The target is the addiction module toxin RelE: MRVEYDPDFLKQLKKLDVRIRNRFKKVIIIFSKDPNNSVLNNHKLKDEWVGYRSIDVTNDYRAIYEEVKVGNETFAYFSAFGTHEELYSSIN

The starting nanobody, numbered sequentially along its chain, is: QVQLQESGGGLVQAGGSLRLSCAASGNIRSIRTMGWYRQAPGKEREFVAAINIDGDADYADSVKGRFTISRDNAKNTVYLQMNSLKPEDTAVYYCASGPGRYWGQGTQVTVSS

In silico complex, binder last:
Amino acid sequence: MRVEYDPDFLKQLKKLDVRIRNRFKKVIIIFSKDPNNSVLNNHKLKDEWVGYRSIDVTNDYRAIYEEVKVGNETFAYFSAFGTHEELYSSIN
Amino acid sequence: QVQLQESGGGLVQAGGSLRLSCAASGNIRSIRTMGWYRQAPGKEREFVAAINIDGDADYADSVKGRFTISRDNAKNTVYLQMNSLKPEDTAVYYCASGPGRYWGQGTQVTVSS
């Protein structure tokens, strides 16, 4: 699975502790080889996040992406990174 | 950076229908999911419906079967068709994008018995 990143996703990642950033690097390698690997807990989101998917990075950190089709190819576009609480904080 | 403008609210009798519109402008290429929330007096704002850029939609249980969300990507506009309206649907309806990142001003919907 080819991956691309929203600039805001990269900004969020850069602010985090190096331990979290290193964990994401490992997770994204697993994801690129097999997005269905059970360690990722990859699942569709509901309600206001309809059309998005979540993968686990740590016990509480999540990376949010969607599948984008271009011609006959599909890639993963990562747009949000944070804890469950941060991701559902809706104002601003 | 993103502006949302709701329209179509008003007063309607129970059993009636209304169609809400939400037009998006500004930096809209980054908006992929849009939706509707509502807030009745004295209550917390609640999720009503959302639709992504590919047309996948989800609804709150309280409105399933009565409300339909749709979007026109060429016009950057999202619609909420509200049928079989009940007095309990009375609320200010807010358009939102990017799961609550941008909010419109709201439009009042009042359903009389």
């Amino acid at each position: 699975m080819r991956v691309e990143y929203d600039p805001d996703f990269l900004k969020q990642l850069k602010k985090l502790d190096v331990r979290i950033r290193n964990r994401f690097k490992k997770v994204i390698i697993i994801f690129s080889k097999d997005p269905n690997n059970s360690v990722l807990n990859n699942h569709k989101l509901k309600d206001e996040w309809v059309g998005y998917r979540s993968i686990d990075v740590t016990n509480d950190y999540r990376a949010i992406y969607e599948e984008v089709k271009v011609g006959n190819e599909t890639f993963a576009y990562f747009s949000a990174f944070g804890t469950h609480e941060e991701l559902y904080s809706s104002i601003n | 950076q993103v502006q949302l403008q709701e329209s179509g609210g008003g007063l309607v009798q129970a059993g009636g229908s209304l169609r809400l519109s939400c037009a998006a402008s500004g930096n809209i290429r980054s908006i992929r999911t849009m939706g509707w929330y509502r807030q009745a007096p004295g209550k917390e704002r609640e999720f009503v419906a959302a639709i992504n850029i590919d047309g996948d939609a989800d609804y709150a249980d309280s409105v399933k079967g009565r409300f339909t969300i749709s979007r026109d990507n060429a016009k950057n506009t999202v619609y909420l068709q509200m049928n079989s309206l009940k007095p309990e649907d009375t609320a200010v309806y807010y358009c939102a994008s990017g799961p609550g990142r941008y909010w419109g001003q709201g439009t009042q919907v009042t359903v009389s018995s």

All structures here are modeled, so every effect on binding is a prediction rather than a measurement.

The first variant combines N52K and D54N in the nanobody's CDR2. The starting design has no reliable docking pose, so neither old residue has a known partner. The pair is predicted to diminish binding. The variant does not settle on the target either, leaving no contacts to explain the result.

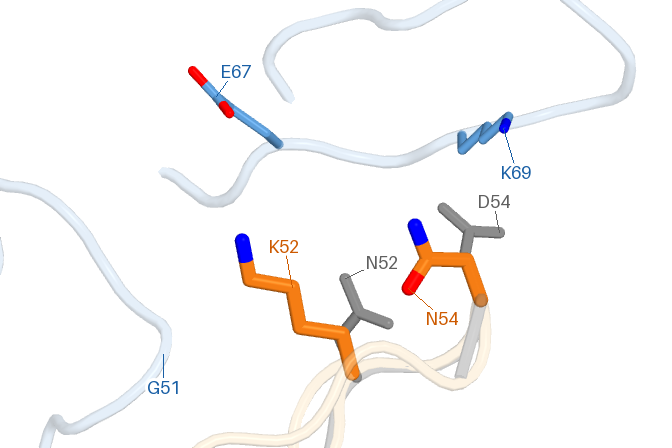
N52K and D54N near target Gly51, Glu67 and Lys69, with the old binder superimposed on the new pose, old side chains gray, new ones orange and target residues blue. Dashes in these pictures mark polar contacts in a single prediction; only those that persist from model to model count as bonds in the text.

P99A and R101A trim two CDR3 residues, also without assignable contacts. Together they are predicted to diminish binding, and the pose remains uncertain.

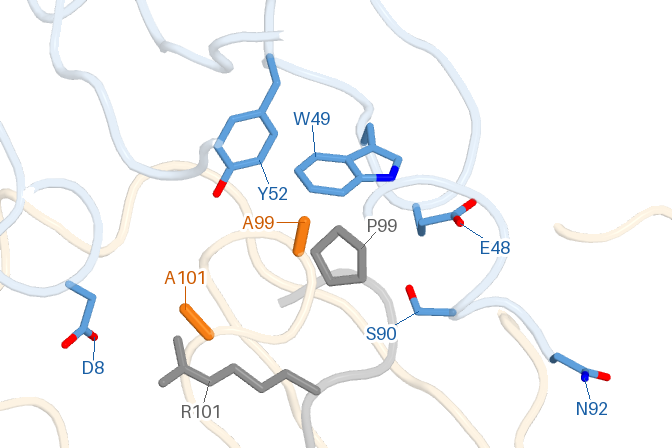
P99A and R101A near target Asp8, Glu48, Trp49 and Tyr52.

R101N alone replaces that arginine with a shorter, neutral side chain. It too is predicted to diminish binding. Positive charge may be useful here, but there is still no dependable pose to check this against.

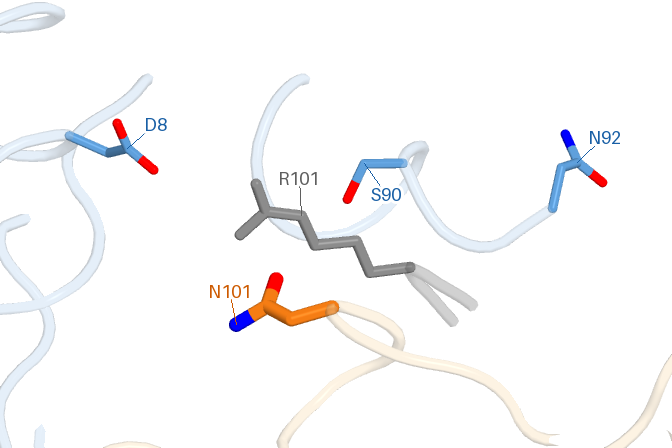
R101N near target Asp8, Ser90 and Asn92.

G100R gives a long, charged side chain to a CDR3 glycine with no established partner. It is predicted to boost binding greatly and becomes the working design. A credible pose emerges, in which Arg100 forms a salt bridge with target Glu48, hydrogen-bonds to the backbone of Ser89 and lies against Ile91. By linking two target loops, the arginine probably anchors the complex.

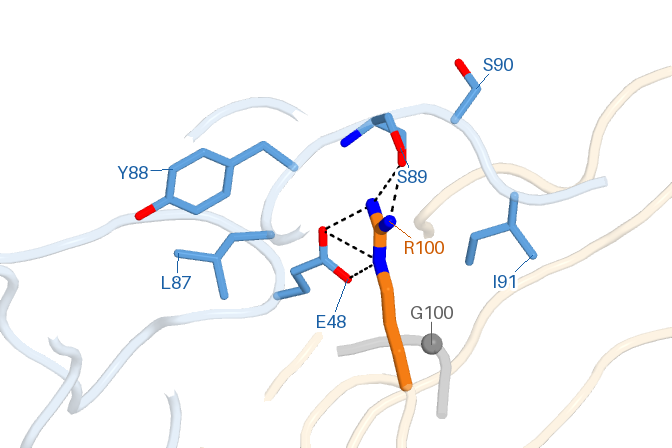
G100R with target Glu48, Ser89 and Ile91.

In CDR1, R32F replaces an arginine that rests on target Glu66 and pairs with its charge. The substitution is predicted to diminish binding sharply. Phe32 contacts Glu66, Val68 and Tyr77, but the salt bridge is gone and the pose shifts. The nanobody's Thr33 trades its hydrogen bond to the Val50 backbone for one to Glu66, and framework Tyr37 loses Glu48 and Ile91. The added packing apparently cannot make up for this.

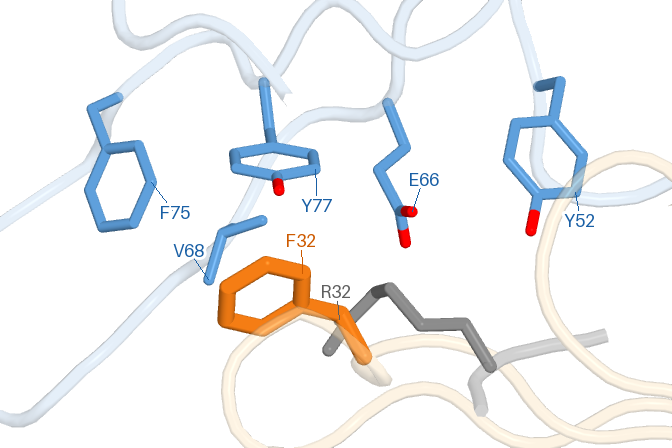
R32F with target Glu66, Val68 and Tyr77.

A50Y enlarges a CDR2 alanine that sits against target Glu48. A steep drop in binding is predicted, and the variant no longer docks convincingly. There is probably no room for a ring so close to this target loop.

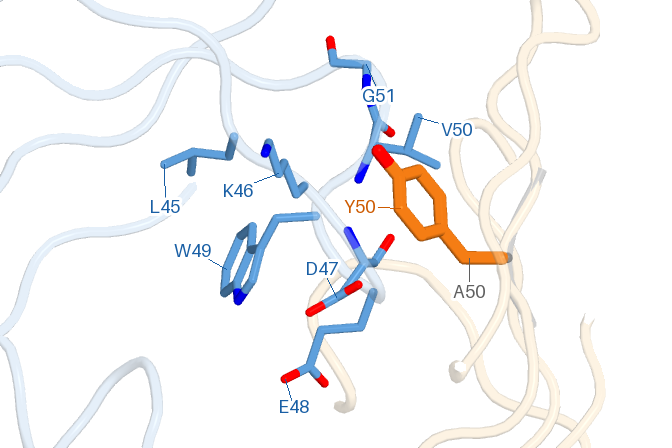
A50Y, superimposed on the earlier pose, beside target Asp47, Glu48 and Trp49.

R29Y changes a CDR1 arginine that has no consistent contact with RelE. It is predicted to boost binding substantially and is carried forward. Tyr29 lies on target Val68, Phe75 and Tyr77, a largely nonpolar patch of strand surface that should suit an aromatic ring better than a charge. The nanobody's Arg32 also picks up Val68, and Arg100 gains a hydrogen bond to the Tyr88 backbone.

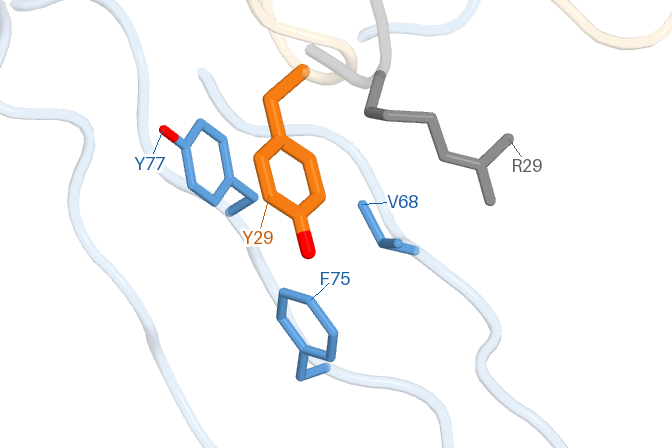
R29Y with target Val68, Phe75 and Tyr77, the old binder superimposed on the new pose.

R100L puts leucine in place of the arginine that now engages target Glu48, Tyr88 and Ile91. This is predicted to diminish binding severely. Leu100 still touches Glu48 and Ile91 but can form neither the salt bridge nor the backbone hydrogen bond. Nearby, the nanobody's Tyr37 loses its hydrogen bond to Glu48, and Arg45 and Pro99 lose packing, suggesting that the arginine organizes its surroundings.

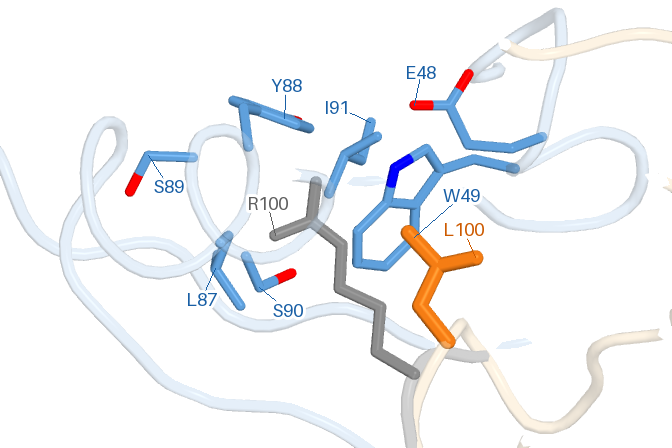
R100L with target Glu48, Tyr88 and Ile91.

The next variant pairs N52H, at an asparagine lying against target Val50 and Gly51, with R100K at that same arginine. The combination is predicted to diminish binding. His52 gives up Val50 and hydrogen-bonds to Glu66, while Lys100 keeps the Glu48 salt bridge but loses Tyr88 and Ile91. Lysine may be a poor stand-in for the broad guanidinium group, though the two substitutions cannot be separated.

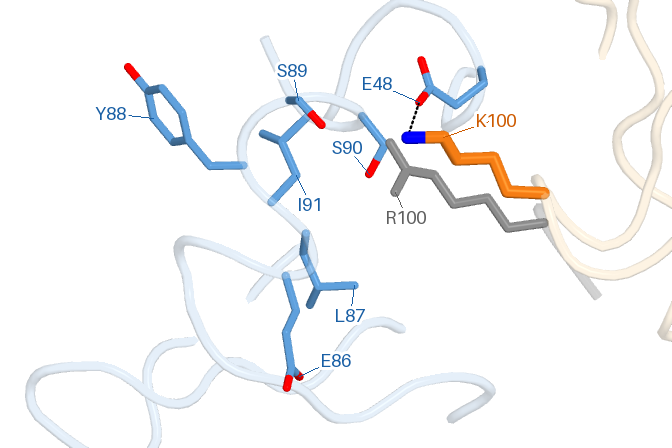
R100K with target Glu48, Tyr88 and Ile91.

S30R, at a CDR1 serine that only grazes target Asp6, comes with N52S, at the asparagine beside Val50 and Gly51. Together they are predicted to boost binding, and both enter the working design. Arg30 forms salt bridges with Asp6 and Asp8, while Ser52 makes only glancing contact. The nanobody's Thr33 gains packing on Val50, and Arg101 a hydrogen bond to the Ser79 backbone. The new charge pairing is an attractive explanation, but neither substitution is tested alone.

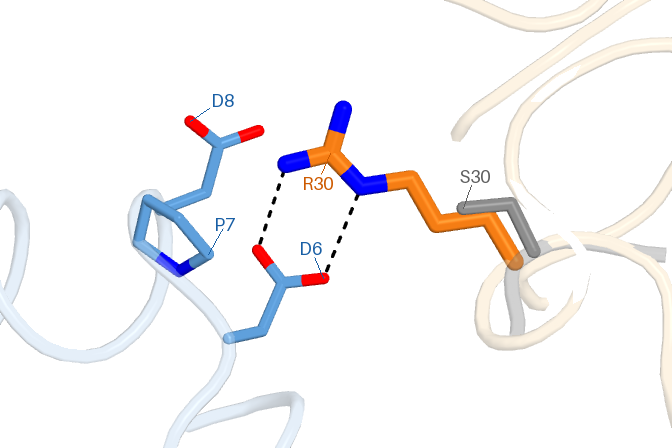
S30R with target Asp6, Pro7 and Asp8.

P99D replaces the CDR3 proline nestled against target Glu48, Trp49 and Tyr52. The models predict that it will greatly diminish binding. Asp99 retains only Trp49, and the nanobody loses the hydrogen bonds from Tyr37 to Glu48 and from Arg100 to Ser89. A carboxylate is probably unwelcome beside Glu48, and the loop may also miss proline's rigidity.

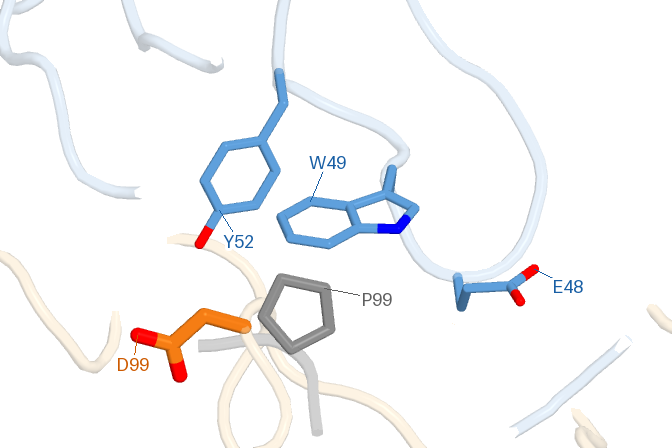
P99D with target Glu48, Trp49 and Tyr52.

Y59T shrinks a CDR2 tyrosine that just brushes target Asp47. Predicted binding is essentially unchanged, and the working design keeps its tyrosine. Thr59 has no lasting contact, as fits a position at the edge of the interface.

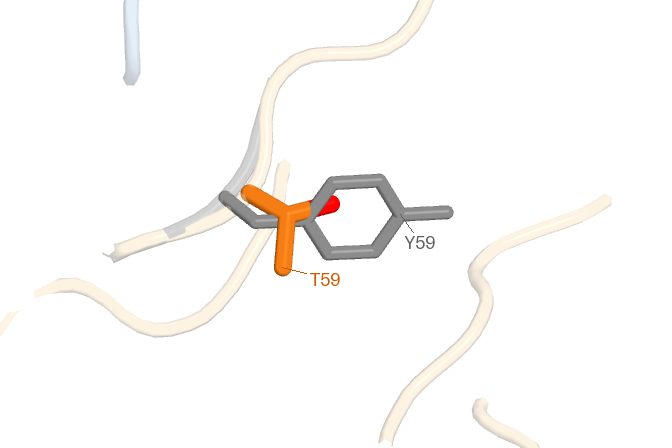
Y59T, with no target residue near enough to draw.

Y29R restores the original arginine where tyrosine now rests on target Phe75 and Tyr77. The reversal is predicted to diminish binding. Arg29 again finds no stable partner, and the nanobody's Arg32, Pro99 and Arg101 each lose a contact, although Arg101 gains Asp8. This supports the idea that the ring helps seat CDR1.

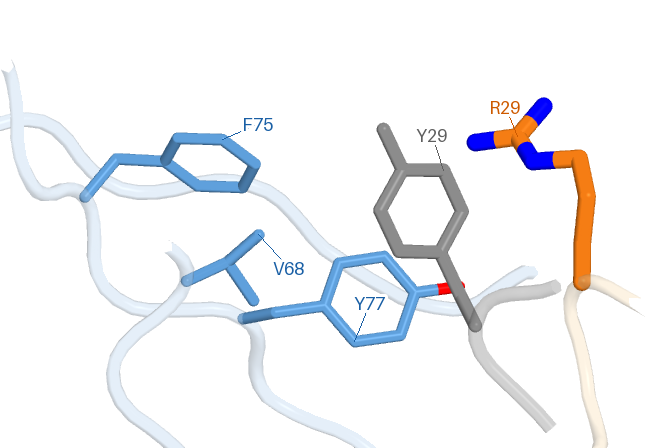
Y29R with target Val68, Phe75 and Tyr77.

R32E reverses the charge of the arginine on target Glu66 and Val68, and is combined with P99L at the proline against Glu48, Trp49 and Tyr52. The pair is predicted to diminish binding markedly. Glu32 scarcely reaches Tyr52 and is probably repelled by Glu66, while Leu99 keeps the two aromatics but exchanges Glu48 for Ser79. The nanobody's Tyr29, Arg30 and Tyr37 also lose contacts. Either substitution could be responsible, or both.

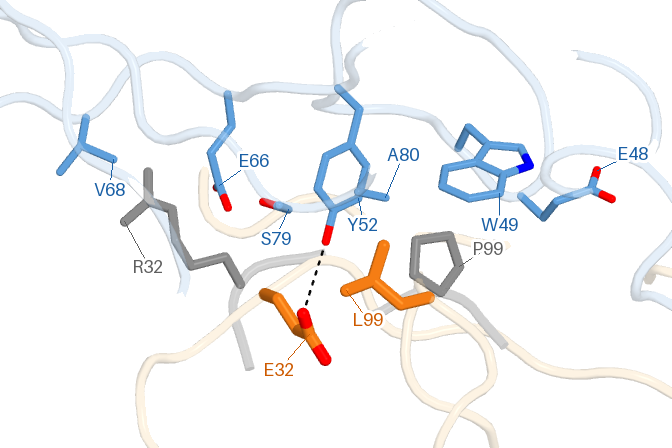
R32E and P99L with target Glu48, Trp49, Tyr52, Glu66 and Val68.

G98W introduces a large ring at a CDR3 glycine in faint contact with target Tyr52. It is predicted to diminish binding heavily. Trp98 packs against Glu48 and Trp49, and Arg100 gains a salt bridge with Asp8, but the nanobody's Tyr29 and Arg32 lose their hold on Phe75, Tyr77 and Val68. The added bulk seems to lever CDR1 off its patch.

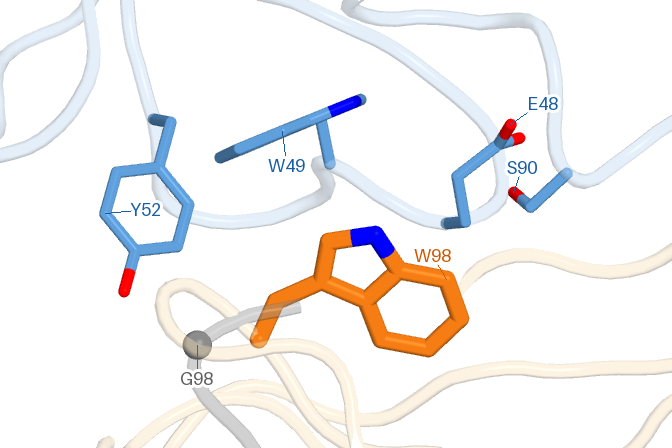
G98W with target Glu48, Trp49 and Tyr52.

D58E lengthens a CDR2 aspartate that touches target Val50 and Asp47, hydrogen-bonding to the latter's backbone despite their like charges. With it comes R100S, at the arginine that ties together Glu48, Tyr88, Ser89 and Ile91. This variant is predicted to diminish binding. Glu58 reaches Lys46 but loses the hydrogen bond and stays near Asp47, while Ser100 merely skims Ser79. Given the leucine result, losing the arginine is the likelier cause.

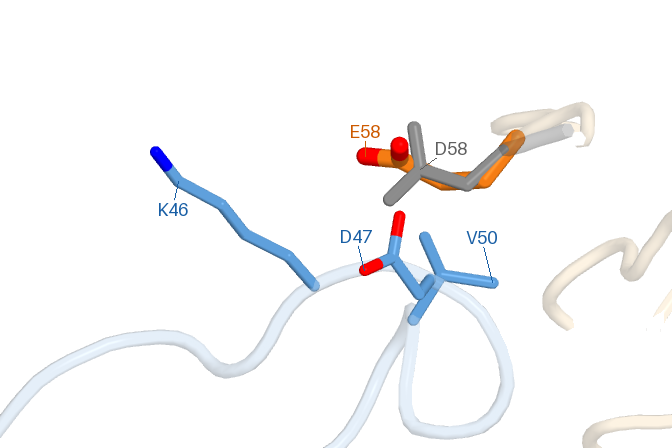
D58E with target Lys46, Asp47 and Val50.

Y59F removes the hydroxyl from the tyrosine at the fringe of target Asp47. It is predicted to leave binding about the same and is not adopted. Phe59 makes the same marginal contact, so the hydroxyl appears dispensable.

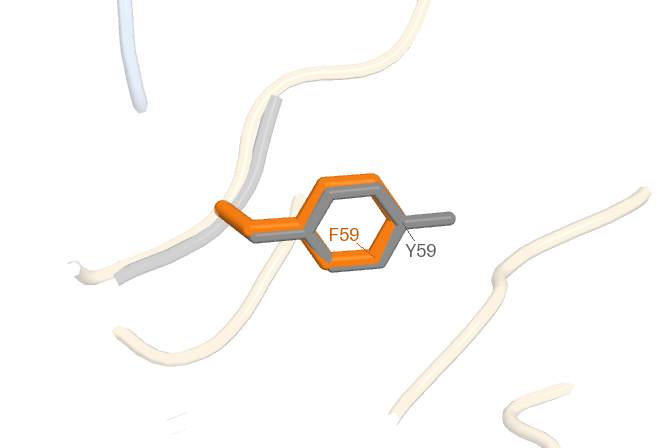
Y59F, with no target residue within drawing range.

D58A strips the carboxylate from the aspartate against target Asp47 and Val50. No appreciable change in binding is predicted, and the working design stands. Ala58 preserves the packing, and the nanobody's Tyr102 gains a hydrogen bond to Asp8. Relief of the charge repulsion may offset the lost backbone hydrogen bond.

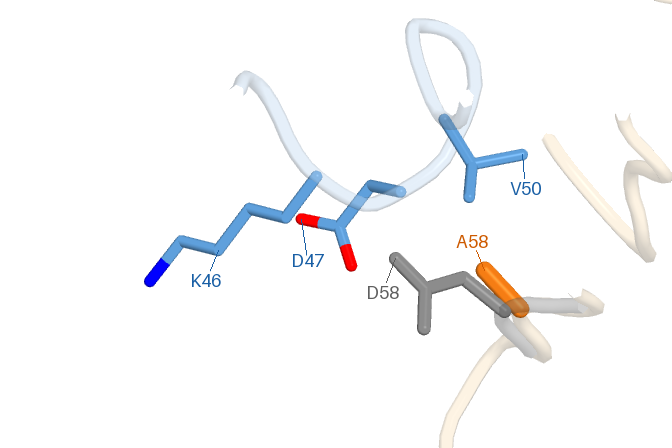
D58A with target Lys46, Asp47 and Val50.

The best design overall carries R29Y, S30R, N52S and G100R, has a confidently modeled interface, and is predicted to bind far better than the start: QVQLQESGGGLVQAGGSLRLSCAASGNIYRIRTMGWYRQAPGKEREFVAAISIDGDADYADSVKGRFTISRDNAKNTVYLQMNSLKPEDTAVYYCASGPRRYWGQGTQVTVSS

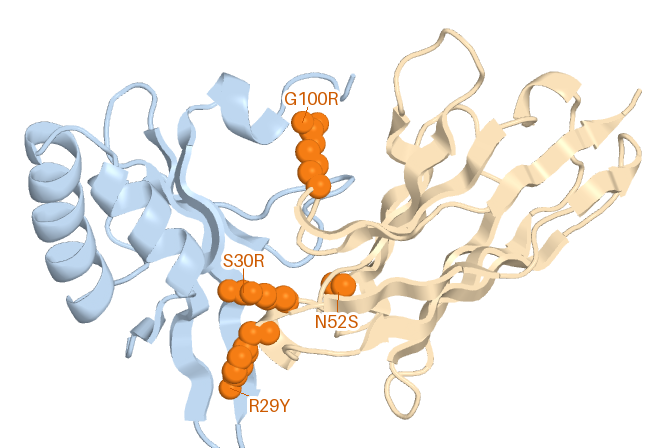
The final complex, with RelE pale blue, the nanobody pale orange and side chains that differ from the start as orange spheres.

Against RelE, the predictions favor a binder that meets acidic groups with arginines and covers the nonpolar strand patch with an aromatic ring. The central anchor is the nanobody's Arg100, which pairs with target Glu48 while reaching Tyr88, Ser89 and Ile91. Arg32 pairs with Glu66, Arg30 with Asp6 and Asp8, and Arg101 with Asp6, though the individual contributions of Arg30 and Arg101 are less certain. Position 29 does best as tyrosine, lying on Phe75 and Tyr77.

Around these, the models favor keeping the nanobody's Pro99 against Trp49 and Tyr52, Thr33 on the Val50 backbone, and Tyr37 hydrogen-bonded to Glu48, a bond lost in many of the weaker variants. Framework Arg45, Phe47 and Trp103 add packing around Glu48 and Ile91. The predictions argue against bulky rings at binder positions 50 and 98, an acidic residue at 99, and exchanging the arginines at 32 or 100 for hydrophobic side chains. Position 59 appears tolerant, and 58 accepts alanine, but neither offers a predicted gain.